Q: The target is DNA primase from Bacillota, possibly a single domain of it: MKHTQAAEIIDNFESTFADKRPIPETLELIWLKKAVSRFSVELKPLVFDEEILEFDTELSPYEIDILAEFMKQLYQERQVSFINKHMSVETKDISIDKYNGGKKAVKAELDYITNKTNDMINKQKALSQV

The starting binder is a nanobody, numbered sequentially along its chain: QVQLQESGGGLVQPGGSLRLSCAASGDLSGIEEVGWYRQAPGHQRELVAVKSFSGRRLYTESVKGRFTISRDNARKMVYLQMNSLKPEDTAVYYCNALKEGSDTRSFADEDYWGQGTQVTVSS

Predicted complex (target, then binder):
């Protein structure tokens, strides 16, 4: 039996960016662990070994896609959080380098990803009930 | 734990330049934001510059075009290049790092602060 590797989810997550964004690997690992925790609560328990960076079983391609999409949601939440954290300062003489027009777009992308993850969860639940 | 140590402060004449350095050590995994804040006597600590994990940079308006935040991952350093310094830039400058919480059941982030470095702009 194959053991799905952390890199399979992380590579999937990274492939969703048109530009090469070198996100710190340590941050990606934290997001993967949070994605696994969410998956375990909403779908089924997963066993992930953080020392060797592998699951105890082979995950389906769709399960890998779900984990990668959870990671993308975490990524986008941090982008929204950064903007929101500094918003009151921005309205009082703070300027964002090349970012002033992007707040609505960043939030809209989070809404899209959130809806997509919910749809994927519901589809996975329907498949598991048969 | 993250430890932050600032250096590079000092006395400078108006119009001069300084480069502040912040050496980071300890467990640096999961740092999602680095920044510089300052506090003048009788004032609250205020944001000067911040850089997100995705490279987005934000500056308080009074320093825009004069200050630049940068990060050297290989040396584990955060810098603040301060040009065209003015007397109102006089303050204690603090390095800050925001670390993603490692508890998988929460988004609780952890702030870490240096002890500060004094910048004084006067003739």
């Amino acid at each position: 039996m194959k053991h799905t590797q952390a890199a399979e989810i992380i590579d999937n997550f990274e492939s969703t960016f048109a530009d090469k964004r070198p996100i710190p690997e340590t941050l990606e690992l934290i997001w993967l662990k949070k994605a696994v925790s969410r998956f375990s609560v909403e779908l089924k328990p997963l066993v992930f070994d953080e020392e060797i960076l592998e699951f105890d079983t082979e995950l389906s391609p769709y399960e890998i896609d779900i984990l990668a999409e959870f990671m993308k949601q975490l990524y986008q939440e941090r982008q929204v959080s950064f903007i929101n954290k500094h918003m009151s300062v921005e309205t009082k003489d703070i300027s964002i380098d090349k970012y002033n027009g992007g707040k609505k777009a960043v939030k809209a992308e989070l809404d899209y990803i959130t809806n997509k993850t919910n749809d994927m969860i519901n589809k996975q639940k329907a498949l598991s009930q048969v | 734990q993250v430890q932050l140590q600032e250096s590079g402060g000092g006395l400078v004449q108006p119009g001069g330049s300084l480069r502040l350095s912040c050496a980071a050590s300890g467990d640096l995994s999961g740092i999602e934001e680095v920044g510089w804040y300052r506090q003048a006597p009788g004032h609250q600590r205020e944001l000067v510059a911040v850089k997100s994990f995705s490279g987005r940079r934000l500056y308080t308006e009074s320093v825009k075009g004069r200050f630049t935040i940068s990060r050297d991952n290989a040396r584990k350093m955060v810098y603040l290049q301060m040009n065209s310094l003015k007397p109102e830039d006089t303050a204690v400058y603090y390095c800050n790092a925001l670390k993603e919480g490692s508890d998988t059941r929460s988004f609780a982030d952890e702030d870490y602060w240096g002890q500060g470095t004094q910048v004084t702009v006067s003739s």

A: Nothing here is measured: all structures and effects on binding are computed predictions.

Q: Round 1 is Phe53→Gln in the binder's CDR2. The phenylalanine rests against the target's Leu27, Trp31, Tyr75 and Arg78. What happens?

A: Predicted affinity is lower, and the variant cannot be placed reliably on the target. A polar amide is probably a poor substitute for a ring in this largely hydrophobic patch between helices. The starting design remains the template.

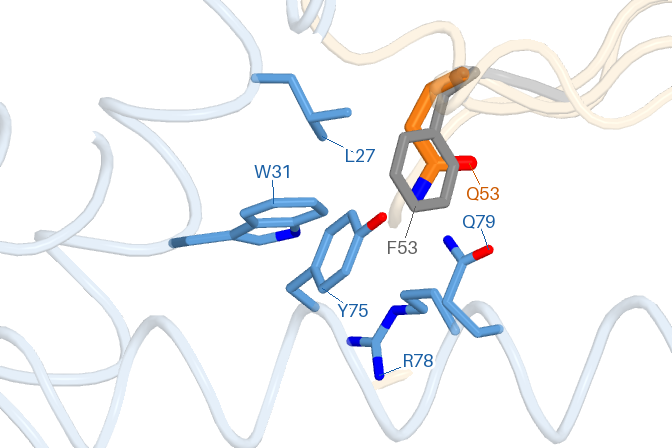
Phe53→Gln beside target Leu27, Trp31, Tyr75 and Arg78, with the old side chain gray, the new one orange and target residues blue. Throughout, dashed lines are the polar contacts of just the one model drawn; the description keeps to bonds found in a majority of the models.

Q: Round 2 makes Arg56→Ile, also in CDR2, where the arginine lies against target Phe82.

A: The predicted effect is strongly positive, and this becomes the template. Isoleucine keeps the Phe82 contact and adds target Gln79 and Tyr99, while binder Glu32 gains a salt bridge to target Arg78. A compact hydrophobic side chain likely suits these aromatic neighbors better than a flexible, charged one.

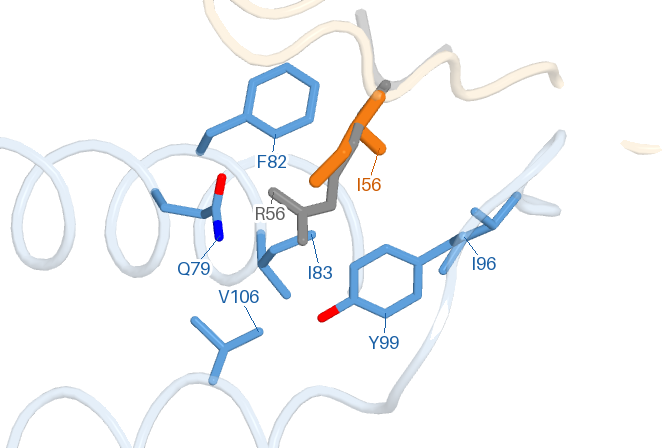
Arg56→Ile with target Gln79, Phe82, Ile96 and Tyr99.

Q: Round 3 combines Ser52→Asn in CDR2 with Ser102→Asp and Asp103→Thr in CDR3. The serines touch target Phe82 and Ile30, respectively; Asp103 has no stable partner.

A: Predicted affinity is higher, so all three are carried forward. Asn52 adds a hydrogen bond to target Gln79, Asp102 pairs with target Lys33, and Thr103 leans on target Lys34. Better polar matching may explain the gain, but no replacement can be credited alone.

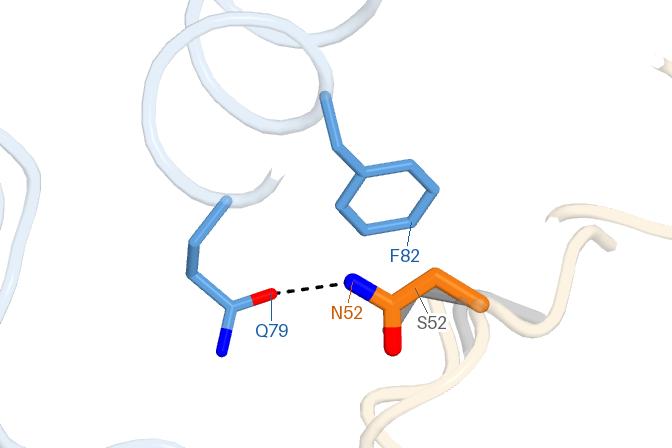
Ser52→Asn with target Gln79 and Phe82.

Q: Round 4 brings Gly30→Ser and Ile31→Lys in CDR1, plus Arg57→Leu and Leu58→Phe in CDR2. Gly30's backbone bonds to target Thr26, and Ile31 grazes Pro24. Arg57 holds target Asp97 by backbone and salt bridge; Leu58 sits among target Phe82, His86, Met87 and Ile96.

A: Predicted affinity is much lower, and the template stays. Phe58 reaches more of the target, but the Thr26 and Asp97 bonds go, as does the backbone pairing of binder Tyr59 with target Ser95. The larger ring may displace CDR2 from the target's strand, though it is not tested alone.

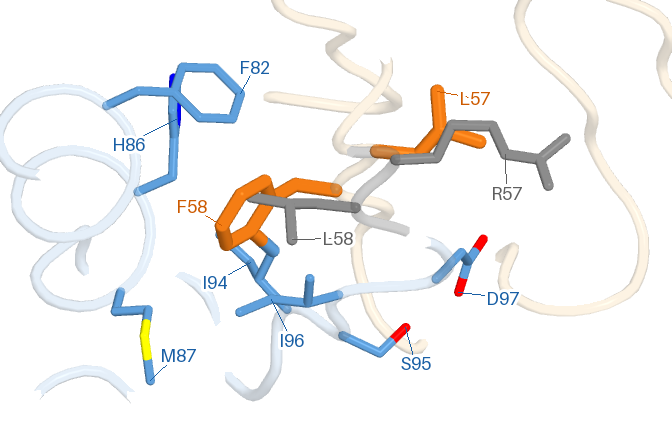
Leu58→Phe and Arg57→Leu with target Phe82, His86, Ile96 and Asp97.

Q: In round 5, Asn52→Thr joins Gly101→Ala, Thr103→Ile and Asp109→Glu in CDR3. Asn52 bonds to target Gln79, Gly101's backbone and Thr103 meet target Lys34, and Asp109 pairs with target Arg78.

A: The predicted effect is strongly negative, so none is kept. Ala101 preserves the backbone bond, but Thr52 loses Gln79, Ile103 only brushes Lys34, and Glu109 loses the salt bridge. The missing polar links may add up.

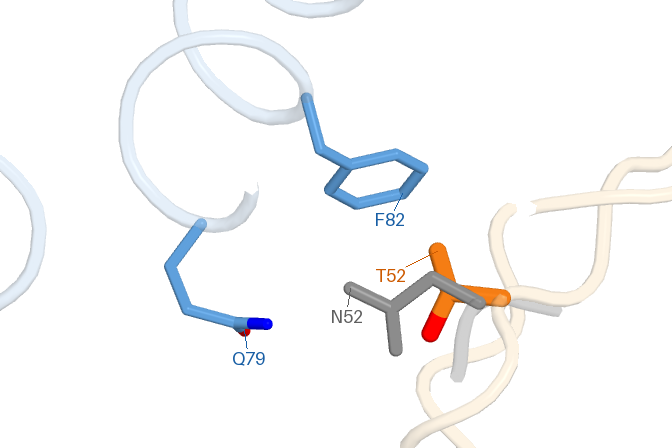
Asn52→Thr with target Gln79 and Phe82.

Q: Round 6 takes Asn52→Thr with Arg57→His and Tyr59→Phe, all in CDR2. Asn52 and Arg57 hold target Gln79 and Asp97; Tyr59 pairs its backbone with target Ser95 and touches Asp97.

A: Again predicted affinity is far lower, leaving the template unchanged. The bonds to Gln79, Asp97 and Ser95 all disappear, and binder Phe53 loses some contacts. CDR2 seems to loosen as a whole, with no single cause identifiable.

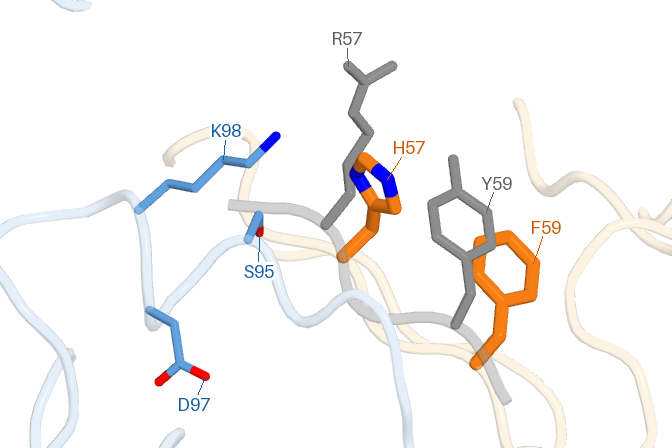
Arg57→His and Tyr59→Phe with target Ser95, Asp97 and Lys98.

Q: Round 7 has Asn52→Ser, Phe53→Leu, Arg57→Asn and, in CDR3, Asp111→Ser. The first three touch the target's Gln79, the patch around Trp31, and Asp97, respectively. Asp111 makes no lasting contact.

A: This set has a large negative predicted effect and is dropped. Leu53 still meets target Leu27, Trp31 and Tyr75, but no longer Arg78 or Gln79. Ser52 loses its position's hydrogen bond, and Asn57 and Ser111 have no steady partners. Leucine may underfill the patch, alongside the polar losses.

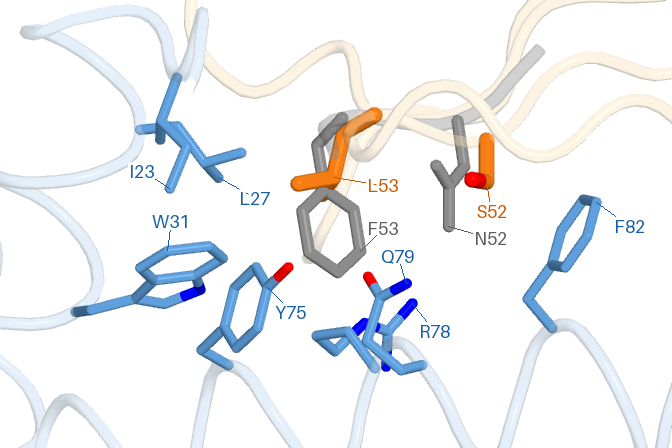
Phe53→Leu and Asn52→Ser with target Leu27, Trp31, Tyr75, Arg78 and Gln79.

Q: Round 8 tries Asn52→Pro, Tyr59→Arg, Glu100→Asp and Thr103→Lys. Asn52, Tyr59 and Thr103 meet target Gln79, Ser95 and Lys34. Glu100, in CDR3, bonds to target Trp31 and forms salt bridges with Lys34 and Arg78.

A: Predicted affinity is much lower, with no trustworthy binding geometry, so the template stands. Aspartate may be too short for Glu100's partners, proline may distort CDR2, and Lys103 could repel target Lys34. These remain chemical guesses.

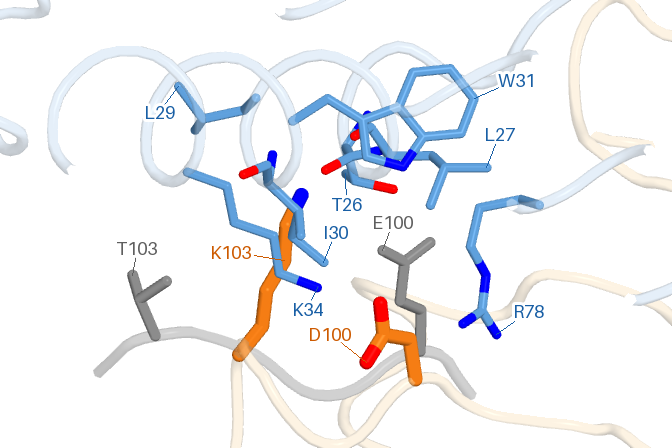
Glu100→Asp and Thr103→Lys, overlaid on the template's pose, with target Trp31, Lys34 and Arg78.

Q: Round 9 is Asn52→Met, Glu100→Asp, Gly101→Tyr and Asp109→Trp. Asn52 bonds to target Gln79; the CDR3 residues engage target Trp31, Lys34 and Arg78.

A: The predicted effect is heavily negative, and nothing carries over. No dependable complex emerges to explain it. Shortening one acid and removing another beside a basic surface is a plausible cost, as is the added bulk.

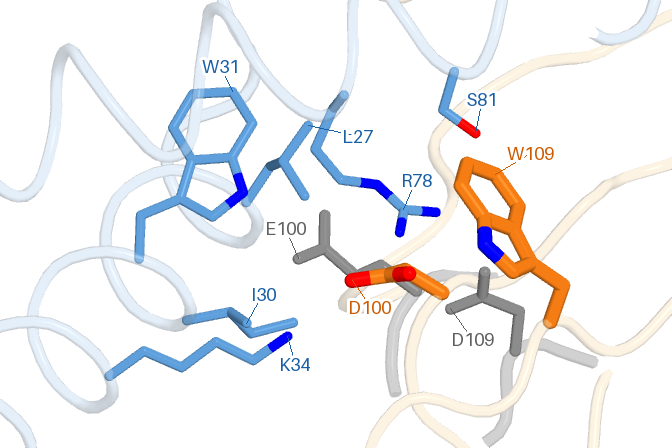
Glu100→Asp and Asp109→Trp, overlaid on the template's pose, with target Trp31, Lys34, Arg78 and Ser81.

Q: Round 10 makes only Gly30→Ile, at the CDR1 residue whose backbone bonds to target Thr26.

A: Predicted affinity is lower, and glycine stays. Isoleucine contacts target Thr26 and Ile30, while binder Ser29 takes over the backbone bond. The contacts do not explain the decline; the loop may need glycine's flexibility, which would also fit the serine in round 4.

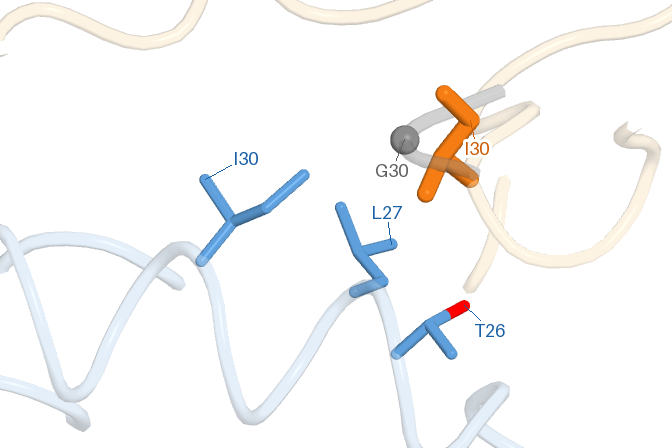
Gly30→Ile with target Thr26, Leu27 and Ile30.

Q: Round 11 combines Glu33→Asn, Val50→Thr, Tyr59→Asn and Asp109→Tyr. Glu33, in CDR1, bonds to target Lys85 and His86, and Val50, in CDR2, sits against Phe82 and His86. Tyr59 and Asp109 hold target Ser95 and Arg78.

A: The predicted effect is sharply negative, and the binder's placement is uncertain. The template is retained. Removing acids near positive charges while making a hydrophobic contact more polar could account for it.

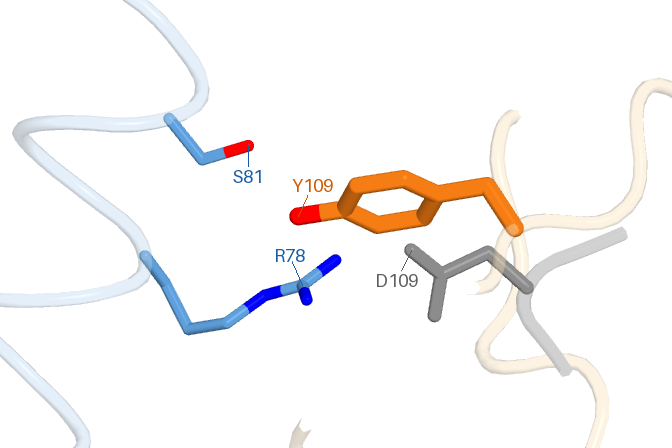
Asp109→Tyr, overlaid on the template's pose, with target Arg78 and Ser81.

Q: Round 12 brings Ser54→Asp and Tyr59→Phe in CDR2, with Gly101→Leu and Ser106→Pro in CDR3. Ser54 touches target Tyr75 and bonds to Gln79. The backbones of Tyr59 and Gly101 bond to target Ser95 and Lys34; Ser106 has no regular partner.

A: Predicted affinity is higher, making this the template. Asp54 forms a salt bridge with target Arg21 and hydrogen bonds with Tyr75 and Gln79. Pro106's backbone bonds to target Arg78, while Phe59 and Leu101 keep their backbone bonds. The new acid and a stiffer CDR3 may both help. Evidently Phe59, also present in round 6, can be accommodated.

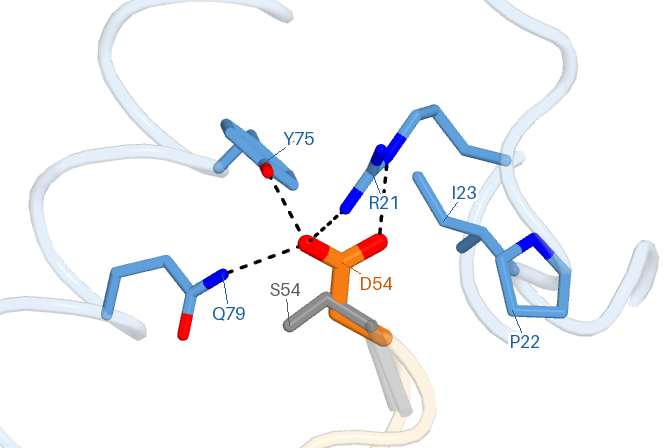
Ser54→Asp with target Arg21, Tyr75 and Gln79.

Q: Round 13 is Glu33→Asp, Phe59→Tyr and, in CDR3, Phe107→Gly. Glu33 holds target Lys85 and His86, Phe59 pairs with Ser95, and Phe107 lies on Arg78 and Ser81.

A: Predicted affinity is essentially unchanged, and the template stays. All three positions keep only glancing contacts, and binder Arg57 lets go of target Asp97. New salt bridges may compensate: binder Glu32 and Asp109 reach target Arg78, and binder Asp111 reaches Lys85.

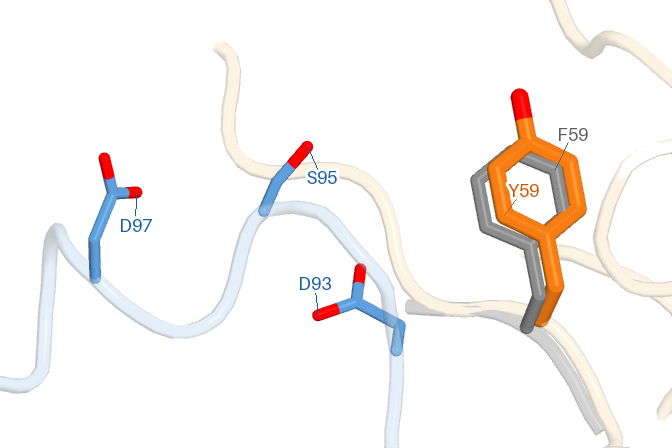
Phe59→Tyr with target Asp93, Ser95 and Asp97.

Q: Round 14 tries Asp54→Trp, Ile56→Val, Phe59→Asn and Glu100→Tyr. On the target, Asp54 holds Arg21, Tyr75 and Gln79; Ile56 touches Phe82, Ile96 and Tyr99; Phe59 pairs with Ser95; and Glu100 links Trp31, Lys34 and Arg78.

A: The predicted effect is strongly negative, so the set is discarded. The binder shifts position. Trp54 spreads across the target's helices, but Val56 keeps only Phe82, Asn59 has no steady contact, and Tyr100 bonds to target Lys85 instead. The added bulk apparently cannot repay the lost salt bridges and packing.

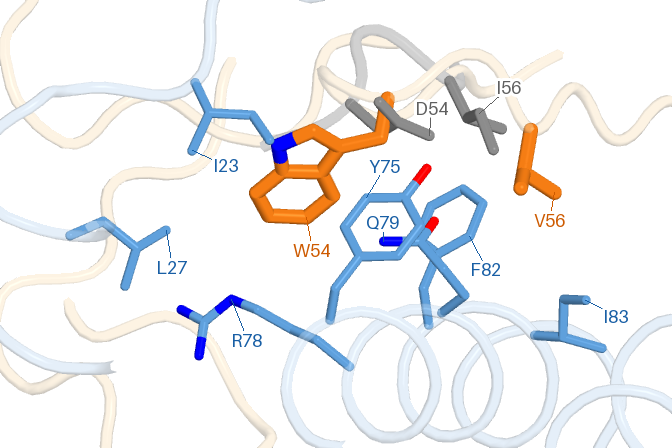
Asp54→Trp and Ile56→Val with target Ile23, Leu27, Tyr75, Gln79 and Phe82.

Q: Round 15 makes Arg57→Thr, Phe59→Tyr and Phe107→Leu. These residues currently meet the target at Asp97, Ser95, and Arg78 with Ser81, respectively.

A: The predicted effect is about neutral, and the template holds. Thr57 and Tyr59 merely skim the target's strand, while Leu107 rests on target Glu77 and Arg78. Binder Glu32 and Asp109 again pair with Arg78, perhaps offsetting the losses. Arg57's salt bridge therefore looks dispensable here.

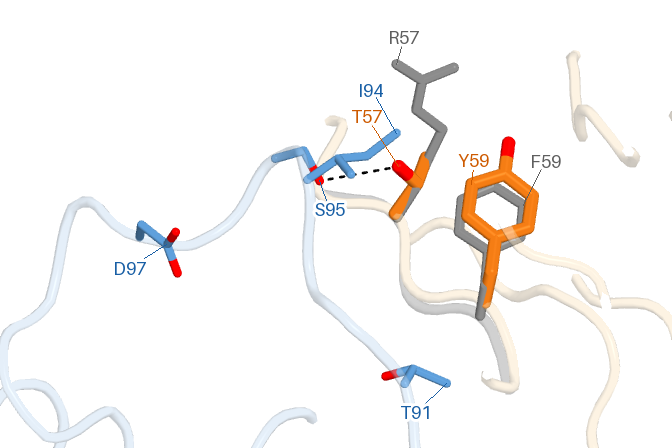
Arg57→Thr and Phe59→Tyr with target Ile94, Ser95 and Asp97.

Q: Which design is best overall?

A: The round 12 design, with a confidently modelled interface and far higher predicted affinity than the start. It carries Ser52→Asn, Ser54→Asp, Arg56→Ile, Tyr59→Phe, Gly101→Leu, Ser102→Asp, Asp103→Thr and Ser106→Pro.

Its sequence is: QVQLQESGGGLVQPGGSLRLSCAASGDLSGIEEVGWYRQAPGHQRELVAVKNFDGIRLFTESVKGRFTISRDNARKMVYLQMNSLKPEDTAVYYCNALKELDTTRPFADEDYWGQGTQVTVSS

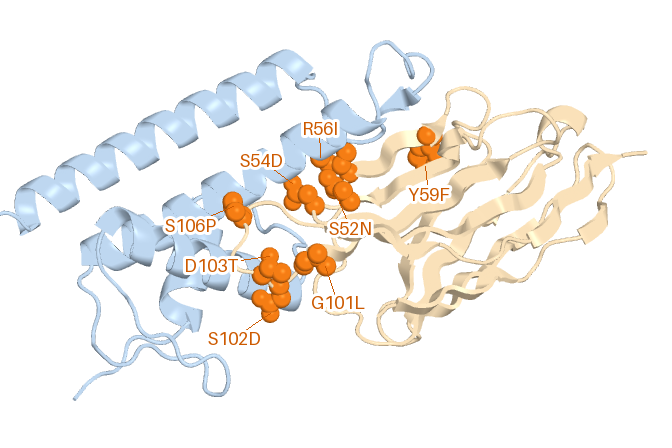
The final complex, with the target pale blue, the binder pale orange and side chains that differ from the start as orange spheres.

Q: What does this target want from a binder?

A: The predictions favor a hydrophobic CDR2 core: an aromatic ring at binder position 53 against target Leu27, Trp31 and Tyr75, and aliphatic side chains at 50, 56 and 58 around target Phe82. Single replacements support Phe53 and Ile56, along with Gly30 in CDR1.

With less certainty, since these changed in groups, they favor polar partners around that core: binder Asn52 for target Gln79, Asp54 for Arg21, Asp102 for Lys33, and the full reach of Glu100 for Trp31, Lys34 and Arg78. Binder positions 33, 57, 59 and 107 allow some variation when other salt bridges form.

The predictions argue against a polar side chain at 53, returning to arginine at 56, bulk at 30, and stripping acids from the target's basic surface. Extra contacts alone do not ensure higher predicted affinity.